# Reading the interface between a minibinder and Rcp1

Target, the bacterial response regulator Rcp1: MSTRSITVDSRVPILLVEDDDVDVASVRRAFRKNDFKNPIFVVHDGSEALDYLRNAGDYVDPSSYPAPGLILLDLRMPGMNGLEFLQAVKRDEELRMCPVVVLSTSREESDVSESYRLGVAGYITKPVDFGEFVEAMGRVVSYWKVCELPIAF

Starting minibinder, 93 residues: SIEELEKKLRERMRERLEALLKQYPDDPKARAFAEAVLEALEKGESLEEVIKIAREAMLKRPPGIPIELGLMTFAFEVQYEKLLKKKKKEEEQ

The site has a largely nonpolar middle, formed by target M97, P99, A121, V140, Y143 and W144, with target R96 and R139 on its flanks. The binder lays helix 4 across this surface. Helix 3 and the following loop meet target E109, S113 and Y116, while helix 1 reaches toward the target's C-terminal tail.

All structures and binding effects here are computed, and none is measured. Each mutant is built on, and compared with, the best design so far, called the template. Residues belong to the binder unless marked as the target's.

## Helix 4 and its neighbors

The first mutant combines P62N and F74Y. P62, in the loop, rests against target E109, and F74, on helix 4, nestles among target M97, C98, P99, A121 and W144. In summary, the pair is a predicted setback. N62 only grazes the target, while Y74 hydrogen-bonds to the backbone of target M97 and C98 but leaves target W144. The new bonds may not repay the lost packing, though either mutation could be responsible.

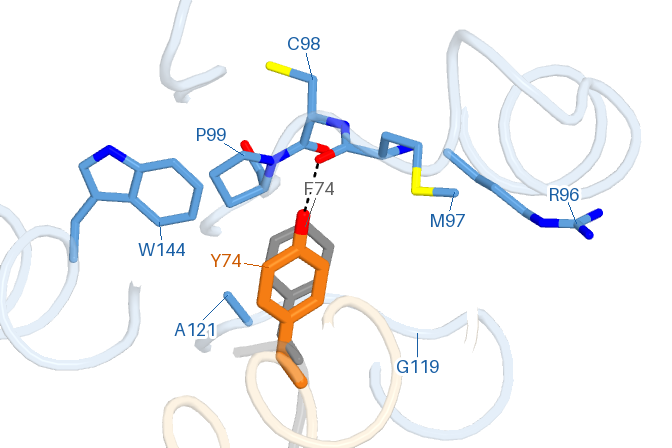
F74Y near target M97, C98 and W144, with the old side chain gray, the new one orange and target residues blue. Throughout, dashed lines are the polar contacts of just the one model drawn; the description keeps to bonds found in a majority of the models.

F74H replaces the same ring in the same pocket. Per the model, binding moves neither up nor down. The binder shifts, and H74 bonds to the backbone of target M97 while still touching target P99 and A121. A compact polar ring appears tolerable, perhaps because its hydrogen bond offsets the reduced packing.

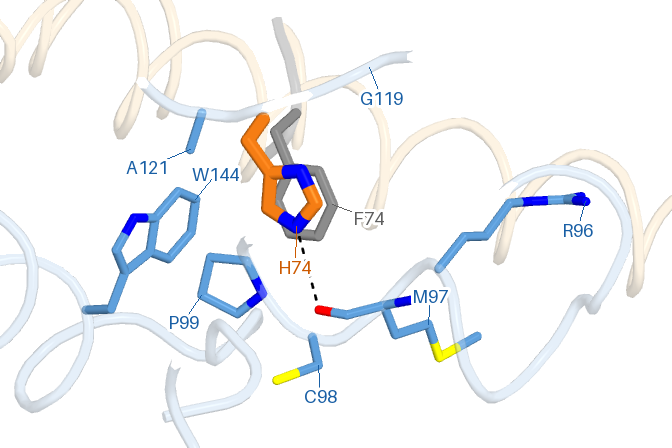
F74H beside target M97, P99 and A121.

Next come I67V and E81L on helix 4. I67 touches target G122, while E81 pairs with target R96 and leans on target M97. We'd expect binding on par with the template's. V67 meets target I124, and L81 only brushes target M97. The salt bridge seems dispensable here, unless the valine compensates for it.

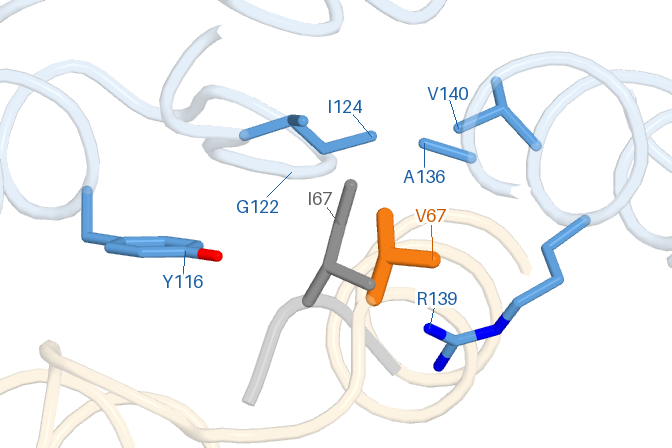
I67V near target G122 and I124.

Q79N shortens a helix 4 side chain that lies against target C147 and bonds to its backbone. The prediction amounts to a neutral change. N79 contacts target I151 instead, suggesting that the tail offers alternative partners.

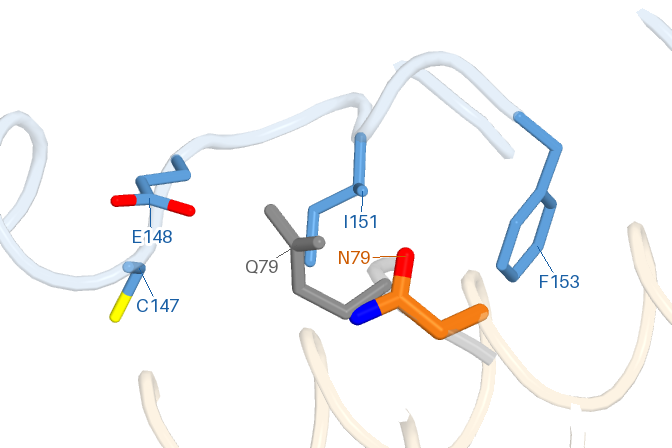
Q79N with target C147 and I151.

L9F and L71P arrive together. L9, on helix 1, has no steady partner. L71 touches target A121, V140 and Y143, and shares a main-chain hydrogen bond with that alanine. Modelled binding moves sharply downward, and no reliable complex emerges. Proline lacks an amide hydrogen and strains helices, making L71P the likelier cause, though it is not isolated.

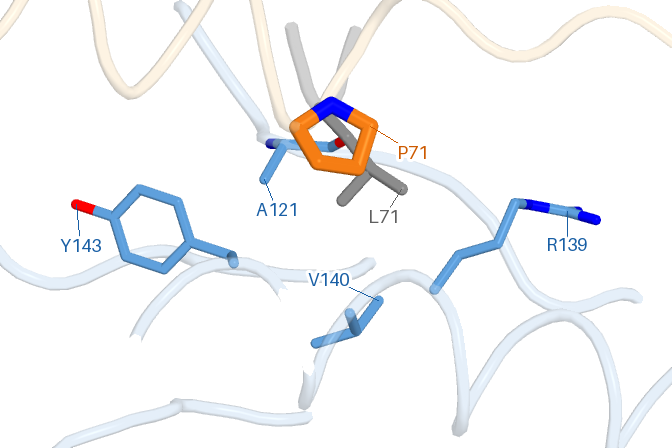
L71P among target A121, V140 and Y143.

Another mutant pairs K8Y, where the helix 1 lysine skims target P150, with F74Y in the pocket by target P99. We'd expect binding far weaker than the template's. The binder cannot be placed with confidence. Both Y74 mutants fare poorly, hinting that the added hydroxyl fits badly, but each carries a second mutation.

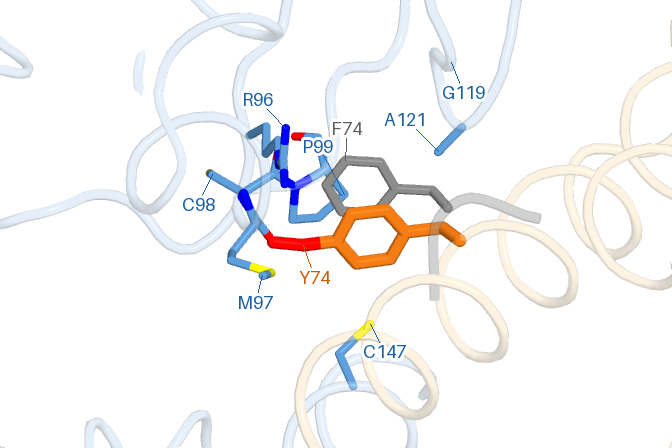
F74Y beside target M97, C98 and P99.

## The loop before helix 4

P62A replaces the proline resting on target E109. The computed verdict is an improvement, and this mutant becomes the template. A62 lightly touches target V112, S113 and Y116. Elsewhere, R55 on helix 3 gains a hydrogen bond to the backbone of target Y116, and L9 reaches target L149. Exchanging the rigid ring for a small side chain may let the neighboring helices settle. Asparagine made similar light contacts, but its effect cannot be separated from that of F74Y.

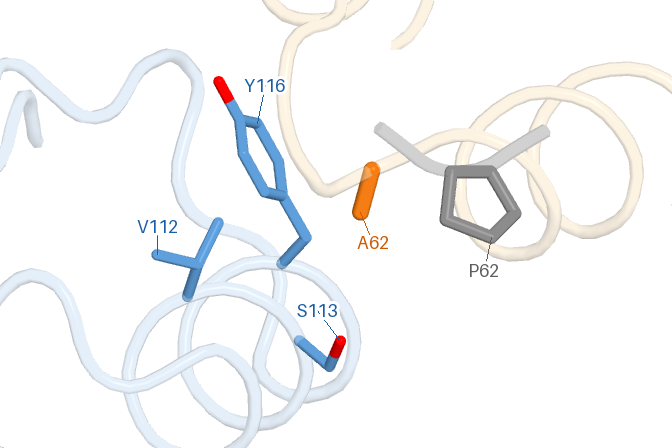
P62A near target V112, S113 and Y116, with the earlier binder overlaid on the mutant's pose.

## The target's last helix and tail

R12F changes a helix 1 arginine that bonds to the backbone of target V146 and lies against target L149. Predicted binding neither rises nor falls, so R12 stays. F12 covers target C147 and L149, while L9 loses the latter. This looks like an even trade of contacts.

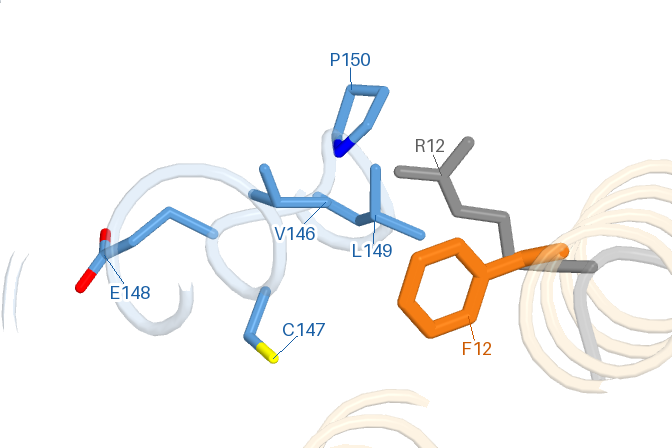
R12F along target V146, C147 and L149.

E68L replaces the helix 4 glutamate that forms a salt bridge with target R139 and touches target Y143. Binding is expected to be much weaker than the template's. L68 retains the tyrosine contact, but the bridge is gone and helix 1 rearranges its contacts along the tail. Since this mutation stands alone, it is good evidence that the charge pair matters.

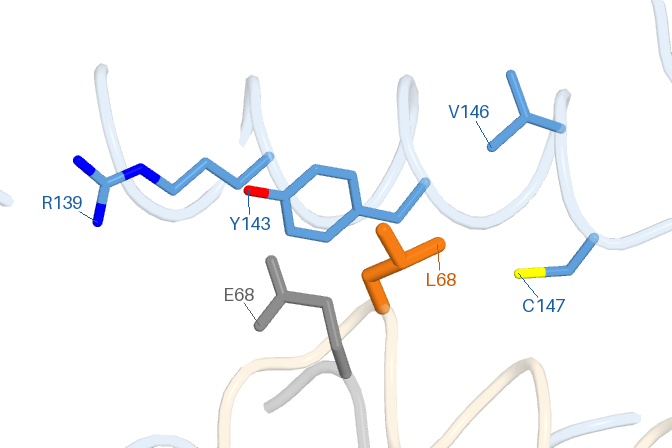
E68L facing target R139 and Y143.

E68L, F74L and Q79D together alter that salt bridge, the ring by target P99, and a glutamine that now touches target L149 and I151 and bonds to the former's backbone. In sum, they are a large predicted setback. No dependable binding arrangement appears. E68L could account for the drop by itself, so we learn little about the other two.

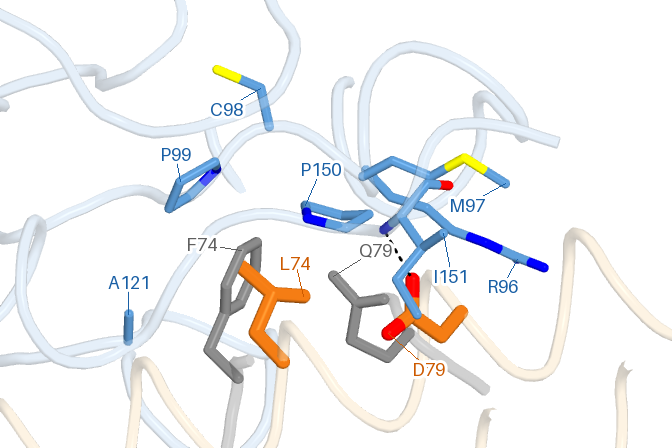
F74L and Q79D with target M97, P99, P150 and I151.

Now take R16Q, Y24F and K82L. R16, on helix 1, touches target V146 and bonds to its backbone. Y24, in a loop, hydrogen-bonds to target R139, and K82, on helix 4, rests on target F153. Per the model, binding moves upward, and all three enter the template.

The binder shifts. Q16 lies against target V140 and Y143, bonding to the valine's backbone and to target W144. F24 has no steady contact, and L82 meets target M97. A neutral amide may suit this partly aromatic surface, and leucine is a natural partner for methionine, but no one mutation can be credited.

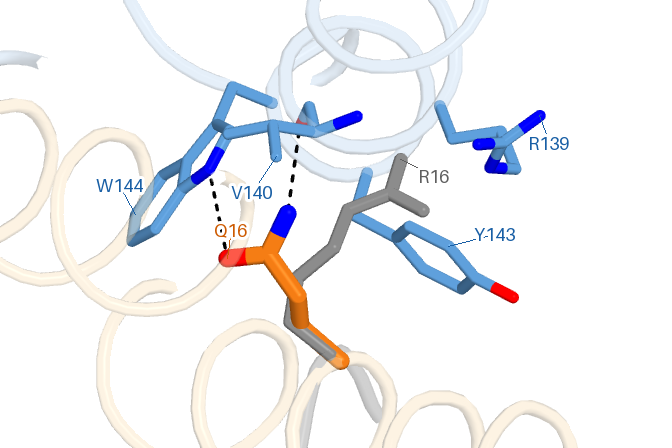
R16Q near target V140, Y143 and W144, with the earlier binder overlaid on the mutant's pose.

## The middle of the site and the M97 edge

L71K and K85V both fall on helix 4. L71 keeps its main-chain bond and now sits among target A121, A136, M137 and V140, while K85 touches target M97. We'd expect far weaker binding than the template's. The model finds no convincing complex. Burying a charge among nonpolar residues is the probable cost, although K85V may contribute.

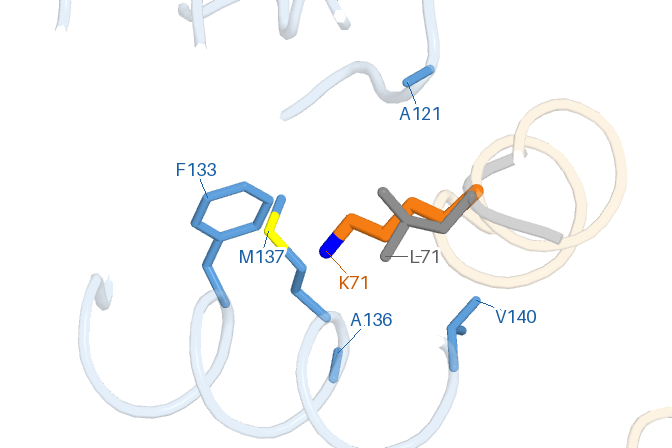
L71K among target A121, A136, M137 and V140, with the mutant overlaid on the template's pose.

R12F returns, alongside K85R. In this template R12 lies against target Y143, W144 and V146, and K85 against target M97. The predicted result is an improvement, and both mutations are carried forward.

The binder shifts again, with F12 spanning target C147 through P150 and L5 reaching target I151. R85 keeps the methionine contact, forms a salt bridge with target E94 and bonds to the backbone of target E93, despite the nearby positive charge of target R96. The earlier neutral result for R12F points toward R85, but the template has changed since, so either or both may help.

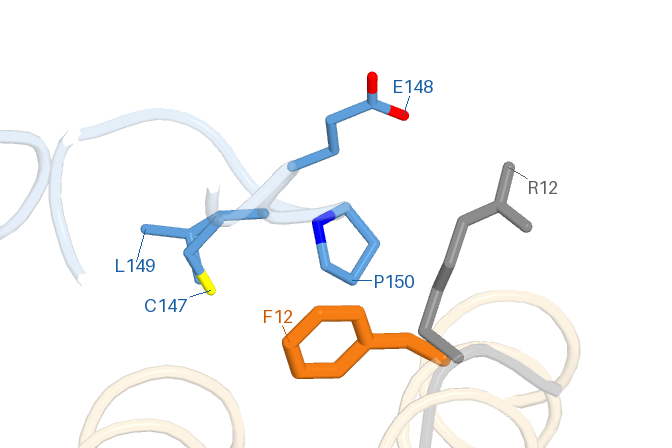
R12F along target C147 through P150, with the earlier binder overlaid on the mutant's pose.

Consider L9F, G70P and E81D. L9 grazes target P150, G70 on helix 4 skims target Y116 and A121, and E81 engages target R96 and M97. Computed binding moves downward. F9 finds no steady partner, P70 presses on target Y116, and D81 keeps the salt bridge but loses the methionine. F12, Q16 and L71 also lose contacts. Proline may disturb the seating of helix 4, though the three effects cannot be separated.

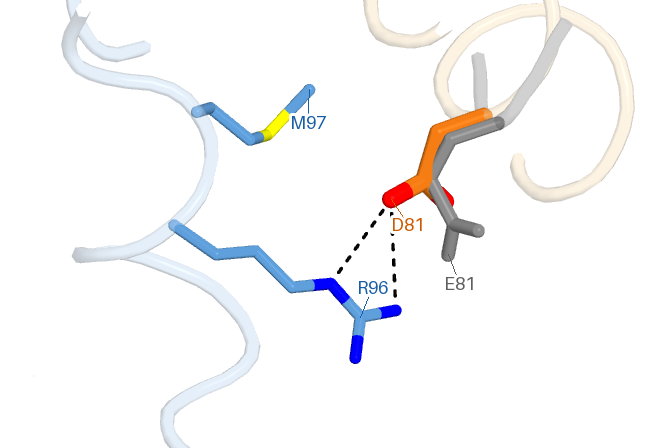
E81D beside target R96 and M97.

L71E changes only the leucine bonded to target A121, whose side chain now meets target A121, Y143 and W144. Expected binding is far weaker than the template's, with no trustworthy placement of the binder. Together with the proline and lysine mutants, this suggests that position 71 needs a nonpolar residue with an ordinary helical backbone.

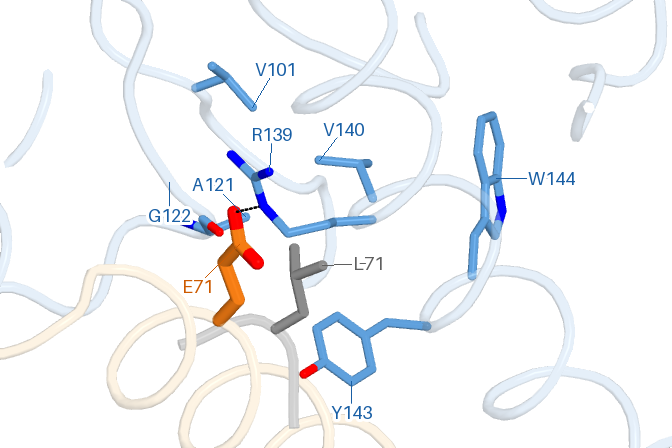
L71E among target A121, Y143 and W144.

I67W and G70R enlarge two neighbors on helix 4. I67 contacts target G122, I124, R139 and V140, and G70 sits just within reach of target Y116 and A121. The model's summary is a large setback. W67 spreads over target V101, G122, Y123, I124 and A136, and R70 meets target Y116. However, Q16 and R55 lose their hydrogen bonds, and L5 leaves the tail. Added bulk at either position may pry the rest of the interface loose.

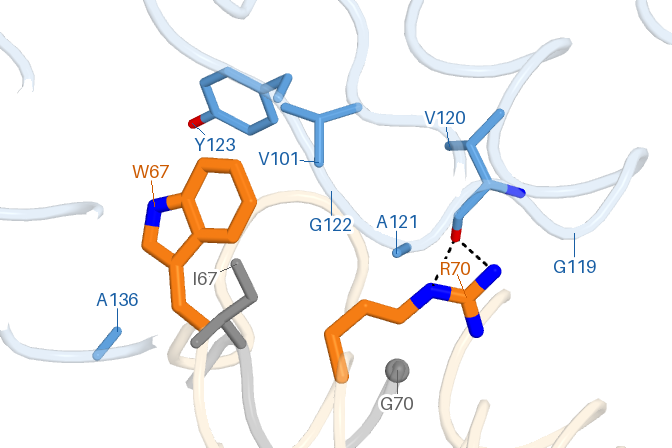
I67W and G70R near target V101, G122, Y123 and A136.

## The whole interface

The best design carries R12F, R16Q, Y24F, P62A, K82L and K85R. It is predicted to bind far better than the starting design, with a confidently modelled interface.

Its sequence: SIEELEKKLREFMREQLEALLKQFPDDPKARAFAEAVLEALEKGESLEEVIKIAREAMLKRAPGIPIELGLMTFAFEVQYELLLRKKKKEEEQ

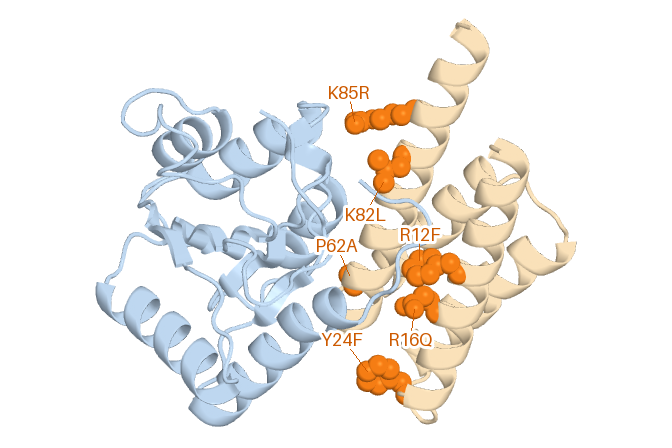
The final complex, with the target pale blue, the binder pale orange and side chains that differ from the start as orange spheres.

The predictions favor an interface carried by helix 4: a nonpolar L71 against target A121 with its main-chain bond intact, an acidic E68 opposite target R139, and a compact ring, phenylalanine or histidine, at 74 by target P99. A modest branched side chain suits position 67, while 79 and 81 tolerate some change.

Around this core, they favor alanine at 62 near target Y116. With support only from combined mutations, they also favor phenylalanine at 12 on the target's tail, glutamine at 16 by target Y143, leucine at 82 on target M97 and arginine at 85 by target E94.

They disfavor placing a charge at 71 or removing the acid at 68. Less certainly, they disfavor proline at 70 or 71, tyrosine at 74, and bulky residues at 67 and 70 together.